# Designing an antibody Fv against Hfq

The target is the bacterial RNA chaperone Hfq: MAEKQKHFGKKNWLVNLTGDNVVVVFLDSKKMSGKLLDVTQYELILKNNKIDSPIIIPKHAVKYVYGVAESNGEDND

The starting Fv, with each chain numbered sequentially: VH: QVQLQESGPGLVKPSETLSLTCTVSGGSIRGHDWSWIRQPPGKGLEWIGYIFLSDITEYNPSLKSRVTISVDTSKKQFSLKLSSVTAADTAVYYCARHYVGAFNDAVDIWGQGTMVTVSS VL: QSALTQPASVSGSPGQSITISCTGTSSDIGGYNYVSWYQQHPGKAPKFMIYDNDDRASGVSNRFSGSKSGNTASLTISGLQAEDEADYYCSSHSSDIPFAFGGGTKLTVL

Co-folded model of the target and the binder:
Amino acid sequence: MAEKQKHFGKKNWLVNLTGDNVVVVFLDSKKMSGKLLDVTQYELILKNNKIDSPIIIPKHAVKYVYGVAESNGEDND
Amino acid sequence: QVQLQESGPGLVKPSETLSLTCTVSGGSIRGHDWSWIRQPPGKGLEWIGYIFLSDITEYNPSLKSRVTISVDTSKKQFSLKLSSVTAADTAVYYCARHYVGAFNDAVDIWGQGTMVTVSS
Amino acid sequence: QSALTQPASVSGSPGQSITISCTGTSSDIGGYNYVSWYQQHPGKAPKFMIYDNDDRASGVSNRFSGSKSGNTASLTISGLQAEDEADYYCSSHSSDIPFAFGGGTKLTVL
């Protein structure tokens, strides 16, 4: 079943995106999408369909991370 | 089945502000980049800028000083204001949705386009 | 101006293959696996064709294929047909511009 909420109180908001499809925005404004597999102390671990291995992203290169909903016919704000 | 529809005046006087609105029907406005792109008659496409997360903007540096893009999430609309227009701003203006691929930010949905003429 | 350079025009005969190039500057070349392609017929909005260098958008004929080598992305149209006559644009992330179009290429089918 879907995991509900793993952590509260610390860096829970980023960890709460684990398992979701996300967009990562880098400091140079480049963007990458994929499934957020894990969040470590210093890294995001991402998987997408163009690279056969996990993509390891140092947090210091990241400006924004946000979740991406597939098309659902409704604004979720 | 997301559809985009541009609206706004087709004629703008020099030195005034061009103002356009894009209405998004179907789909979610969250989680996407929403952009304005223009094309002067007989010329190529020029990206104006986009907005994401309802509030974060990136603009083409050549236009940045004159451009504001904003979102009204309750109306599912986003808007363009381009100040101090001249004849060089005459173009077809498109609103658009971006798709963020594995390594690419592409425009997957285009509005029909609206012609804006800058003339006295 | 555009950091992505395309030829102004290309031409071919029905049934032939043609290639349209899109070349970035040397400072931007490492990002050119991020190229997308659009087709625009006169009087119409552009149509989403290729993304992530070589993935076809839904409904796009397999006559259209994308590739990248070094600093140059390419759109190849095989089995050229009259309806392929259009303007073609590449796009990518460029230097300080998060999203930029190439200058466009007019394809004429003779």

Every structure here is computed, and every effect on binding is a judgement drawn from a model's assessment of the interface, with nothing measured.

## 1. Heavy-chain G27->S

G27 sits in CDR-H1 and has no lasting contact with Hfq. What does a small hydroxyl side chain change here?

Result: The variant ranks level with the starting design, which remains the current lead. Serine finds no steady partner either, so the interface seems indifferent to the swap.

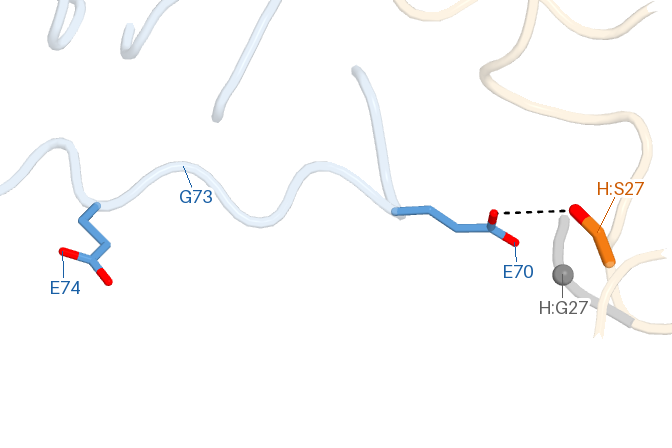
Heavy-chain G27->S with Hfq E70, G73 and E74; in the close-ups, the old side chain is gray, the new one orange and the target's residues blue. Here and below, any dashes link polar atoms that lie close in one sampled model; a bond that most other predictions lack is treated as absent in the text.

## 2. Heavy-chain G26->T/R30->G

Neither of these CDR-H1 residues holds on to the target. Does it matter if one gains a branched side chain while the other loses its positive charge?

Result: The prediction hardly moves, and the mutations are dropped. T26 and G30 form no stable contacts, suggesting that this stretch of the loop contributes little.

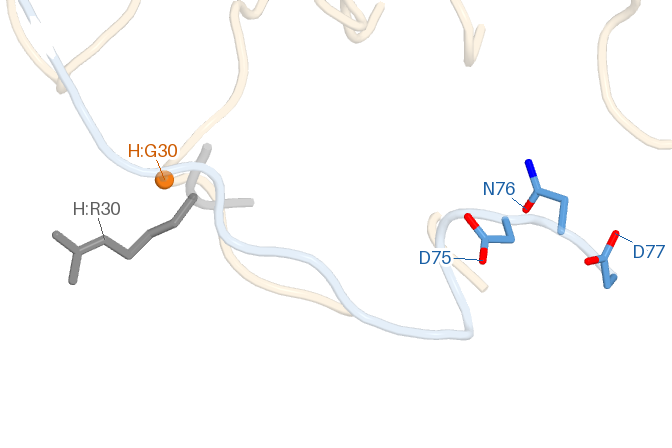
Heavy-chain R30->G, shown with Hfq D75, N76 and D77.

## 3. Heavy-chain G31->S

Further along CDR-H1, G31 just grazes Hfq Y66, G67 and V68. What happens with serine this close to the target?

Result: By the model, binding is about as likely as before, so the starting design stays. S31 only brushes Hfq V68, and light-chain P98 loses its packing on Hfq S29. Serine appears to fit without adding anything useful.

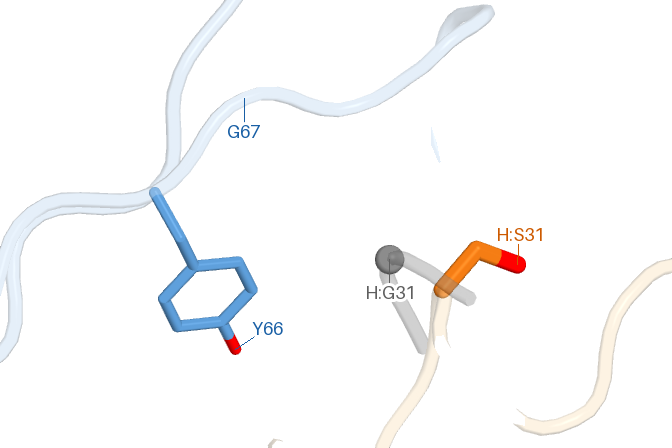
Heavy-chain G31->S beside Hfq Y66 and G67.

## 4. Heavy-chain R97->K/F103->M

Both positions are in CDR-H3. R97 has no steady target contact, while F103 rests against Hfq M32 and I51. How does the design fare with a different cation and a flexible chain in place of the ring?

Result: It ranks better and becomes the current lead. K97 stays out of contact, and M103 keeps Hfq M32 and I51 while also reaching K50. Some packing is lost: heavy-chain F52 on Hfq K31, and both heavy-chain A102 and light-chain D52 on Hfq K50. Methionine may mould itself to this greasy patch better than a rigid ring, but the mutations arrive together and neither can claim the gain alone.

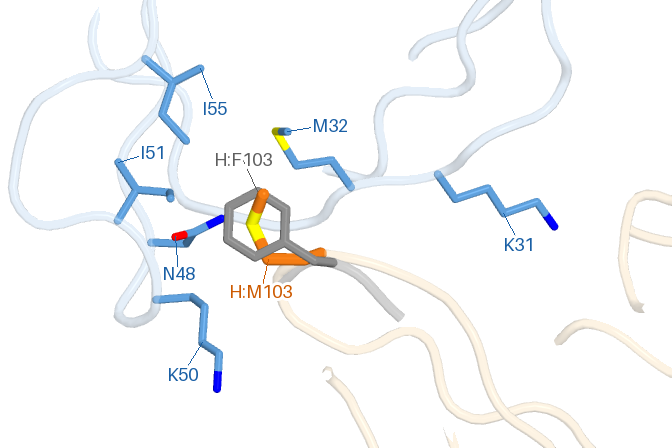
Heavy-chain F103->M among Hfq K31, M32, N48, K50, I51 and I55.

## 5. Heavy-chain Y50->E/N104->R

At this stage Y50, in CDR-H2, lightly touches Hfq S29 and K31, and N104, in CDR-H3, skims the same lysine. What comes of placing an acid and a base beside it?

Result: The variant comes out even with the current lead and is not kept. E50 forms a salt bridge with Hfq K31, R104 lies against Hfq K30, and heavy-chain F52 gains packing on Hfq V25 and K31. The cost of putting arginine among lysines may cancel the new ion pair, though the two effects cannot be separated.

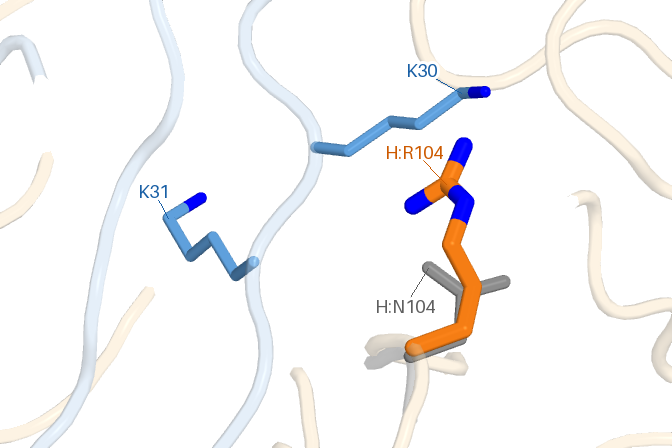
Heavy-chain N104->R next to Hfq K30 and K31.

## 6. Light-chain Y34->R

Y34 of CDR-L1 makes only glancing contact with Hfq K50 and I51. How does arginine do in its place?

Result: The variant is far less likely to bind, by the model, and is discarded. No reliable pose emerges, so there are no new contacts to inspect. Repulsion is a plausible cause, since the added positive charge would sit near Hfq K50, which light-chain aspartates hold. Losing the ring could also unsettle the neighbouring loops.

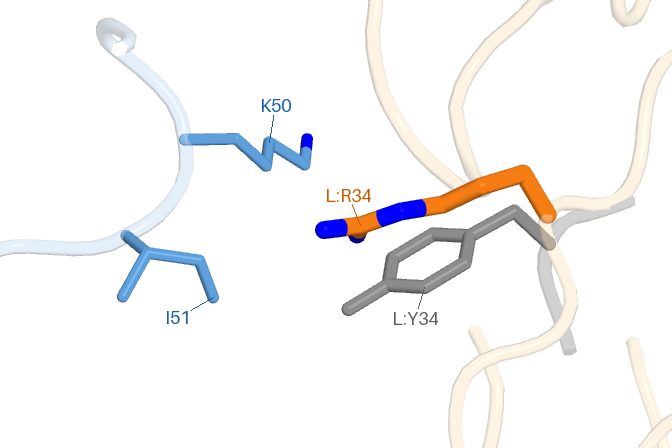
Light-chain Y34->R, laid onto the earlier design's pose, with Hfq K50 and I51.

## 7. Heavy-chain G101->D/light-chain D55->N

Heavy-chain G101, in CDR-H3, hydrogen-bonds through its backbone to Hfq S33. Light-chain D55, in CDR-L2, forms a salt bridge with Hfq K50. What follows when one site gains a negative charge and the other gives one up?

Result: The pair falls far behind in the prediction, leaving the current lead in place. The model cannot dock this variant with confidence. Aspartate may crowd the close approach to Hfq S33, and asparagine cannot sustain the ion pair. Either or both could be responsible.

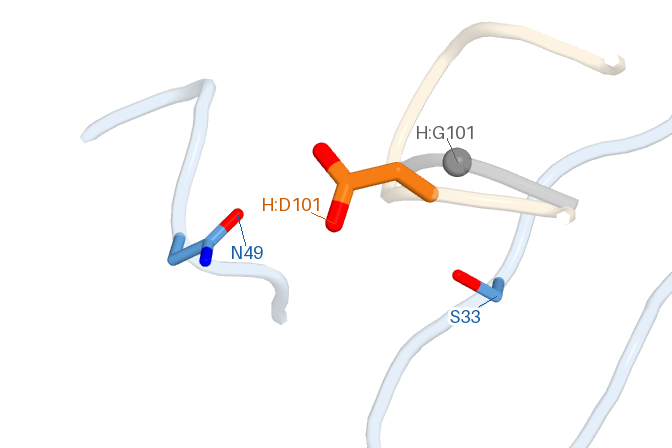
Heavy-chain G101->D, shown with Hfq S33 and N49.

## 8. Heavy-chain V100->A

V100 of CDR-H3 leans on Hfq V23 and K31. How much depends on its branched side chain?

Result: The ranking is essentially unchanged, and the current lead keeps its valine. A100 gives up that packing but makes a backbone hydrogen bond to Hfq S33, while heavy-chain D105 settles against Hfq K31. These adjustments may offset the lost bulk.

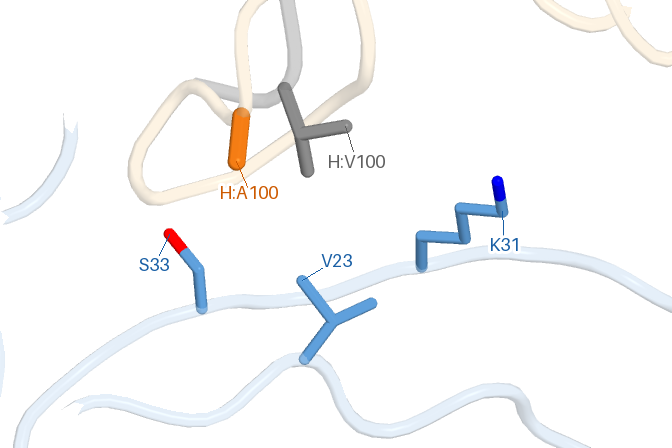
Heavy-chain V100->A with Hfq V23, K31 and S33.

## 9. Heavy-chain G101->A

G101 meets Hfq S33, a strand residue, through a backbone hydrogen bond. What does a single added methyl group do?

Result: This variant comes out ahead and takes over as the current lead. The bond to Hfq S33 persists, heavy-chain F52 and D105 gain packing on Hfq K31, and light-chain D52 regains it on Hfq K50. Alanine allows fewer backbone conformations than glycine, so it may steady the loop while remaining small enough to fit.

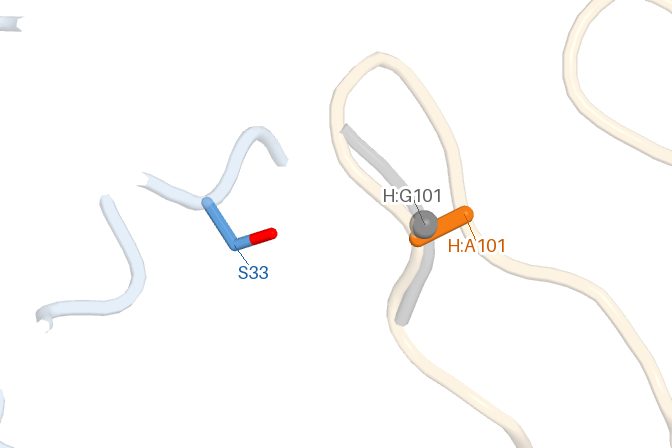
Heavy-chain G101->A beside Hfq S33.

## 10. Heavy-chain D33->W

D33, in CDR-H1, forms a salt bridge with Hfq K31. What happens when a large aromatic ring replaces that charge?

Result: By the model, the variant is more likely to bind, and it becomes the current lead. W33 lies against Hfq K31 and hydrogen-bonds to Hfq Y66. Tryptophan probably suits this spot because it can cover the hydrocarbon stem of a lysine while still offering a polar NH.

Its neighbours adjust. Heavy-chain Y50 gains a hydrogen bond to Hfq K31, heavy-chain A101 pairs backbone to backbone with Hfq S33, and heavy-chain S28 meets Hfq D75. Meanwhile, heavy-chain F52 lets go of Hfq K31 and Y64, and heavy-chain L53 leaves Hfq Y66.

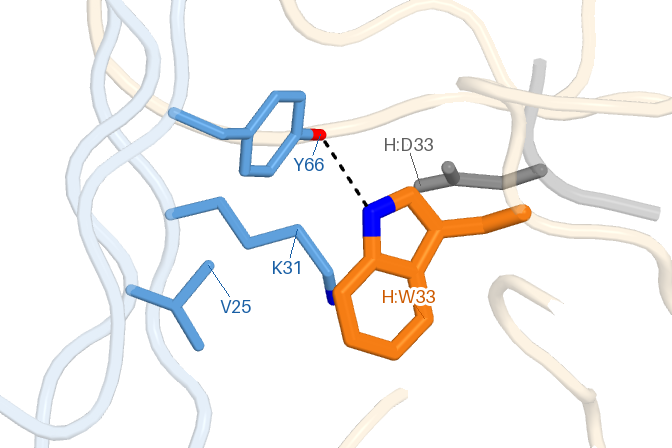
Heavy-chain D33->W among Hfq V25, K31 and Y66.

## 11. Heavy-chain A101->L

The backbone of A101 is now hydrogen-bonded to Hfq S33, including its main chain. How does a larger hydrophobic side chain fare here?

Result: Leucine ranks far worse, so alanine stays. The prediction yields no trustworthy pose. The likely explanation is space: backbones must come close to bond, and there seems to be room for a methyl group but little more. That would also fit the earlier variant carrying aspartate here.

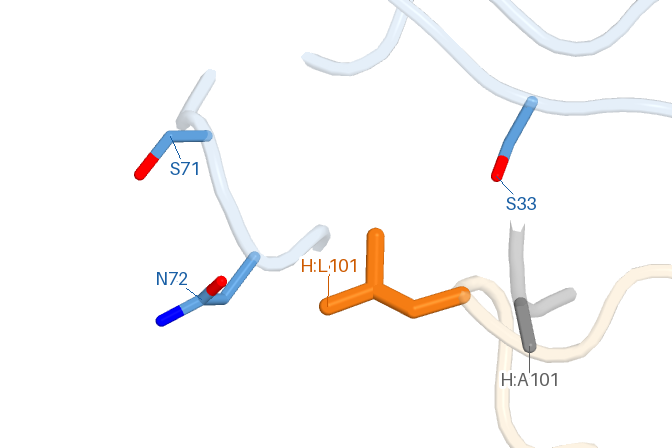
Heavy-chain A101->L with Hfq S33, S71 and N72.

## 12. Heavy-chain I56->E/light-chain P98->L

Heavy-chain I56, in CDR-H2, sits against Hfq Y64, and light-chain P98, in CDR-L3, against Hfq S29. What do an acid at the first site and leucine at the second bring?

Result: The variant comes out behind and is set aside. Both new residues keep the old partners, and E56 adds a salt bridge to Hfq K63. Heavy-chain W33 and F52 also reach Hfq Y64, and light-chain N33 bonds to Hfq K30. However, heavy-chain M103 and N104 lose their backbone hydrogen bonds to Hfq K30 and K31, and light-chain H93 stops packing on Hfq D28. The central backbone bonds may be worth more than the gains, though which mutation disturbs them is unclear.

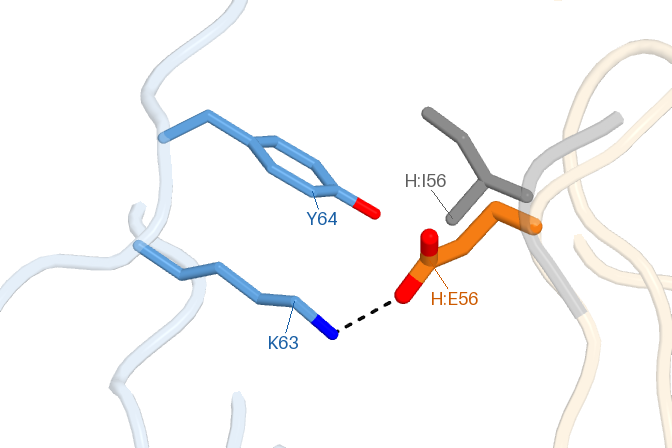
Heavy-chain I56->E next to Hfq K63 and Y64.

## 13. Light-chain D52->S

D52 of CDR-L2 both packs against Hfq K50 and hydrogen-bonds to it through the backbone. Does the identity of its side chain matter?

Result: Serine ranks worse, and the current lead retains aspartate. The backbone bond survives, but the packing disappears, as does the contact between heavy-chain S28 and Hfq D75. A shorter, neutral residue probably gives the lysine both less surface and less electrostatic attraction.

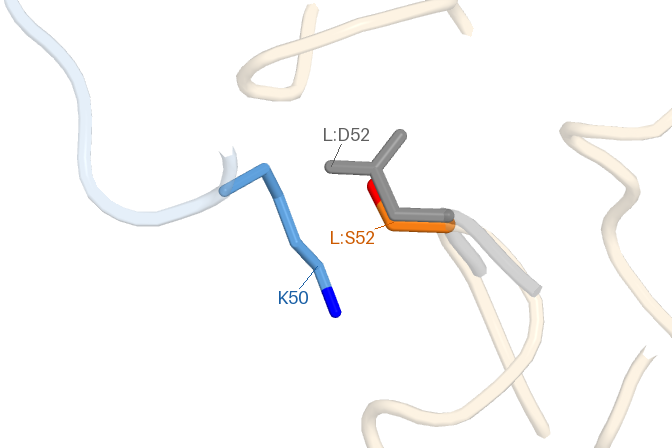
Light-chain D52->S beside Hfq K50.

## 14. Heavy-chain E58->N

E58, in CDR-H2, has a hydrogen bond to Hfq S29 and a salt bridge to Hfq K63. How does a neutral amide perform in that role?

Result: Binding becomes far less likely in the prediction, and the mutation is rejected. The model finds no convincing placement on the target. Asparagine is both uncharged and shorter, so it presumably forfeits the ion pair and may also fall short of the serine.

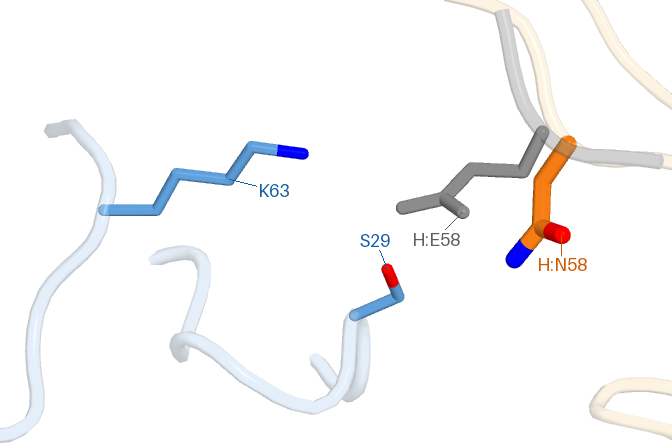
Heavy-chain E58->N with Hfq S29 and K63.

## 15. Heavy-chain G31->A/D105->S

G31 in CDR-H1 only skims Hfq Y66, while D105 in CDR-H3 lies against Hfq K31 and forms a salt bridge with it. What is the effect of a small residue at each?

Result: The variant lands far behind the current lead and is dropped. A31 has no stable contact, and S105 scarcely reaches the lysine. Heavy-chain N104 loses its main-chain pairing with Hfq K31, and heavy-chain S28 parts from Hfq D75. Since position 31 accepted serine earlier, suspicion falls on the missing acid, although this pair cannot prove it.

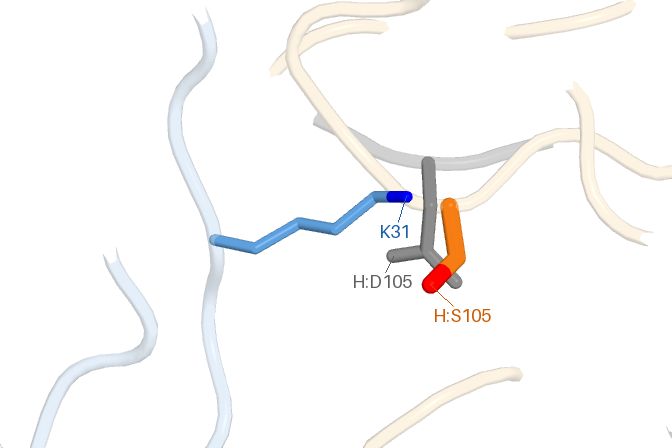
Heavy-chain D105->S beside Hfq K31.

## 16. Heavy-chain Y50->L/I56->R

In CDR-H2, Y50 now packs against Hfq K31 and hydrogen-bonds to it, while I56 rests on Hfq Y64. What do leucine and arginine make of these positions?

Result: Together they rank far worse, and neither is carried forward. No dependable pose is predicted. Leucine lacks the polar group that tyrosine, or the earlier glutamate, offers Hfq K31, and arginine would bring positive charge near Hfq K63. Both are reasonable explanations, but neither is tested alone.

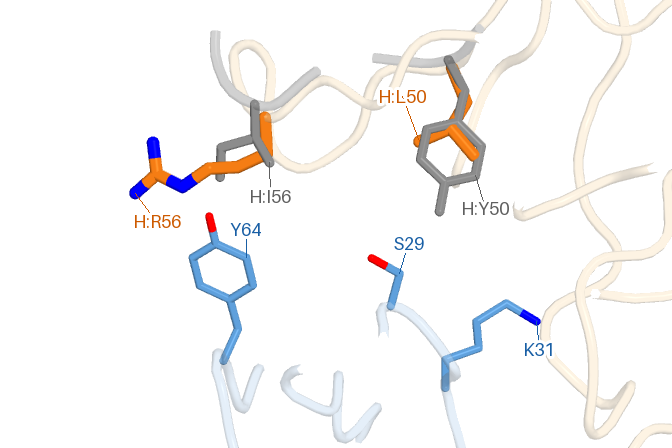
Heavy-chain Y50->L/I56->R with Hfq S29, K31 and Y64.

## 17. Heavy-chain D105->N

D105 holds Hfq K31 by packing and a salt bridge. What happens if its size is preserved and its charge removed?

Result: The model finds this variant far less likely to bind, so the current lead stands. The pose shifts, and N105 has no lasting contact with the target. Heavy-chain Y50 loses its packing on Hfq K31, and heavy-chain N104 its main-chain bond to that residue. Because the shape changes so little, the negative charge appears to be what matters, in agreement with the serine variant.

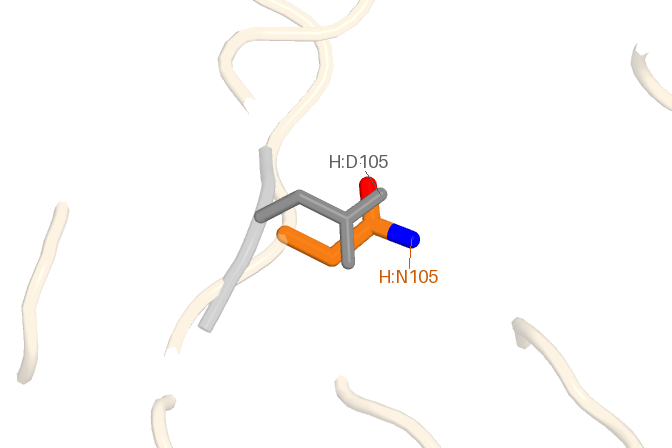
Heavy-chain D105->N, with the old binder laid onto the new pose and no Hfq residue close enough to be drawn.

## The final design

The best design is variant 10, which carries heavy-chain D33->W/R97->K/G101->A/F103->M and the original light chain. It ranks far better than the starting design, and its interface is predicted with confidence.

Its sequence is: VH: QVQLQESGPGLVKPSETLSLTCTVSGGSIRGHWWSWIRQPPGKGLEWIGYIFLSDITEYNPSLKSRVTISVDTSKKQFSLKLSSVTAADTAVYYCAKHYVAAMNDAVDIWGQGTMVTVSS VL: QSALTQPASVSGSPGQSITISCTGTSSDIGGYNYVSWYQQHPGKAPKFMIYDNDDRASGVSNRFSGSKSGNTASLTISGLQAEDEADYYCSSHSSDIPFAFGGGTKLTVL

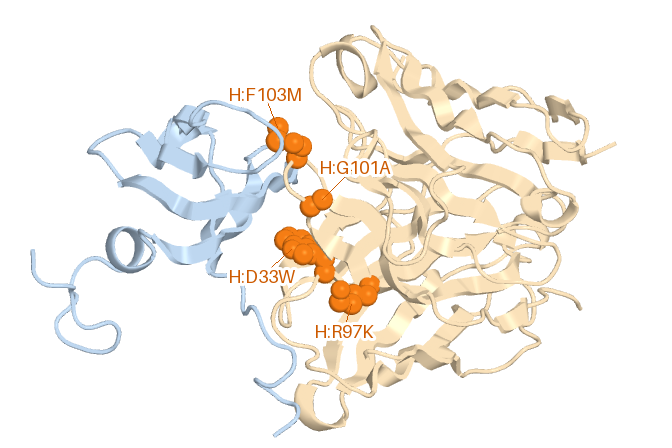
The whole final complex, with Hfq pale blue, the binder pale orange and the side chains that differ from the start as orange spheres.

## What Hfq wants from a binder

The predictions favor a CDR-H3 that lies close along the Hfq strand from K30 to S33, bonded through the backbone of heavy-chain residues 101 to 104. Heavy-chain position 101 does best with alanine, ahead of glycine and far ahead of leucine. Beside it, the patch at Hfq M32 and I51 takes a hydrophobic residue at heavy-chain 103, where methionine is favored, at least alongside heavy-chain K97.

They also favor acids facing the target's lysines: heavy-chain D105 for Hfq K31, heavy-chain E58 for Hfq K63, and light-chain D52, D54 and D55 around Hfq K50. The evidence is strongest for D105 and E58. Hfq K31 benefits from aromatic cover too, with heavy-chain Y50 beside it and tryptophan preferred to aspartate at heavy-chain 33.

The changes to avoid, by the model, are neutralizing those acids, crowding heavy-chain 101, and placing arginine at light-chain 34 or, less certainly, heavy-chain 56. An extra salt bridge does not by itself raise the ranking, and the mutations tried only at heavy-chain 26, 27, 30 and 31, or at 100, make little difference.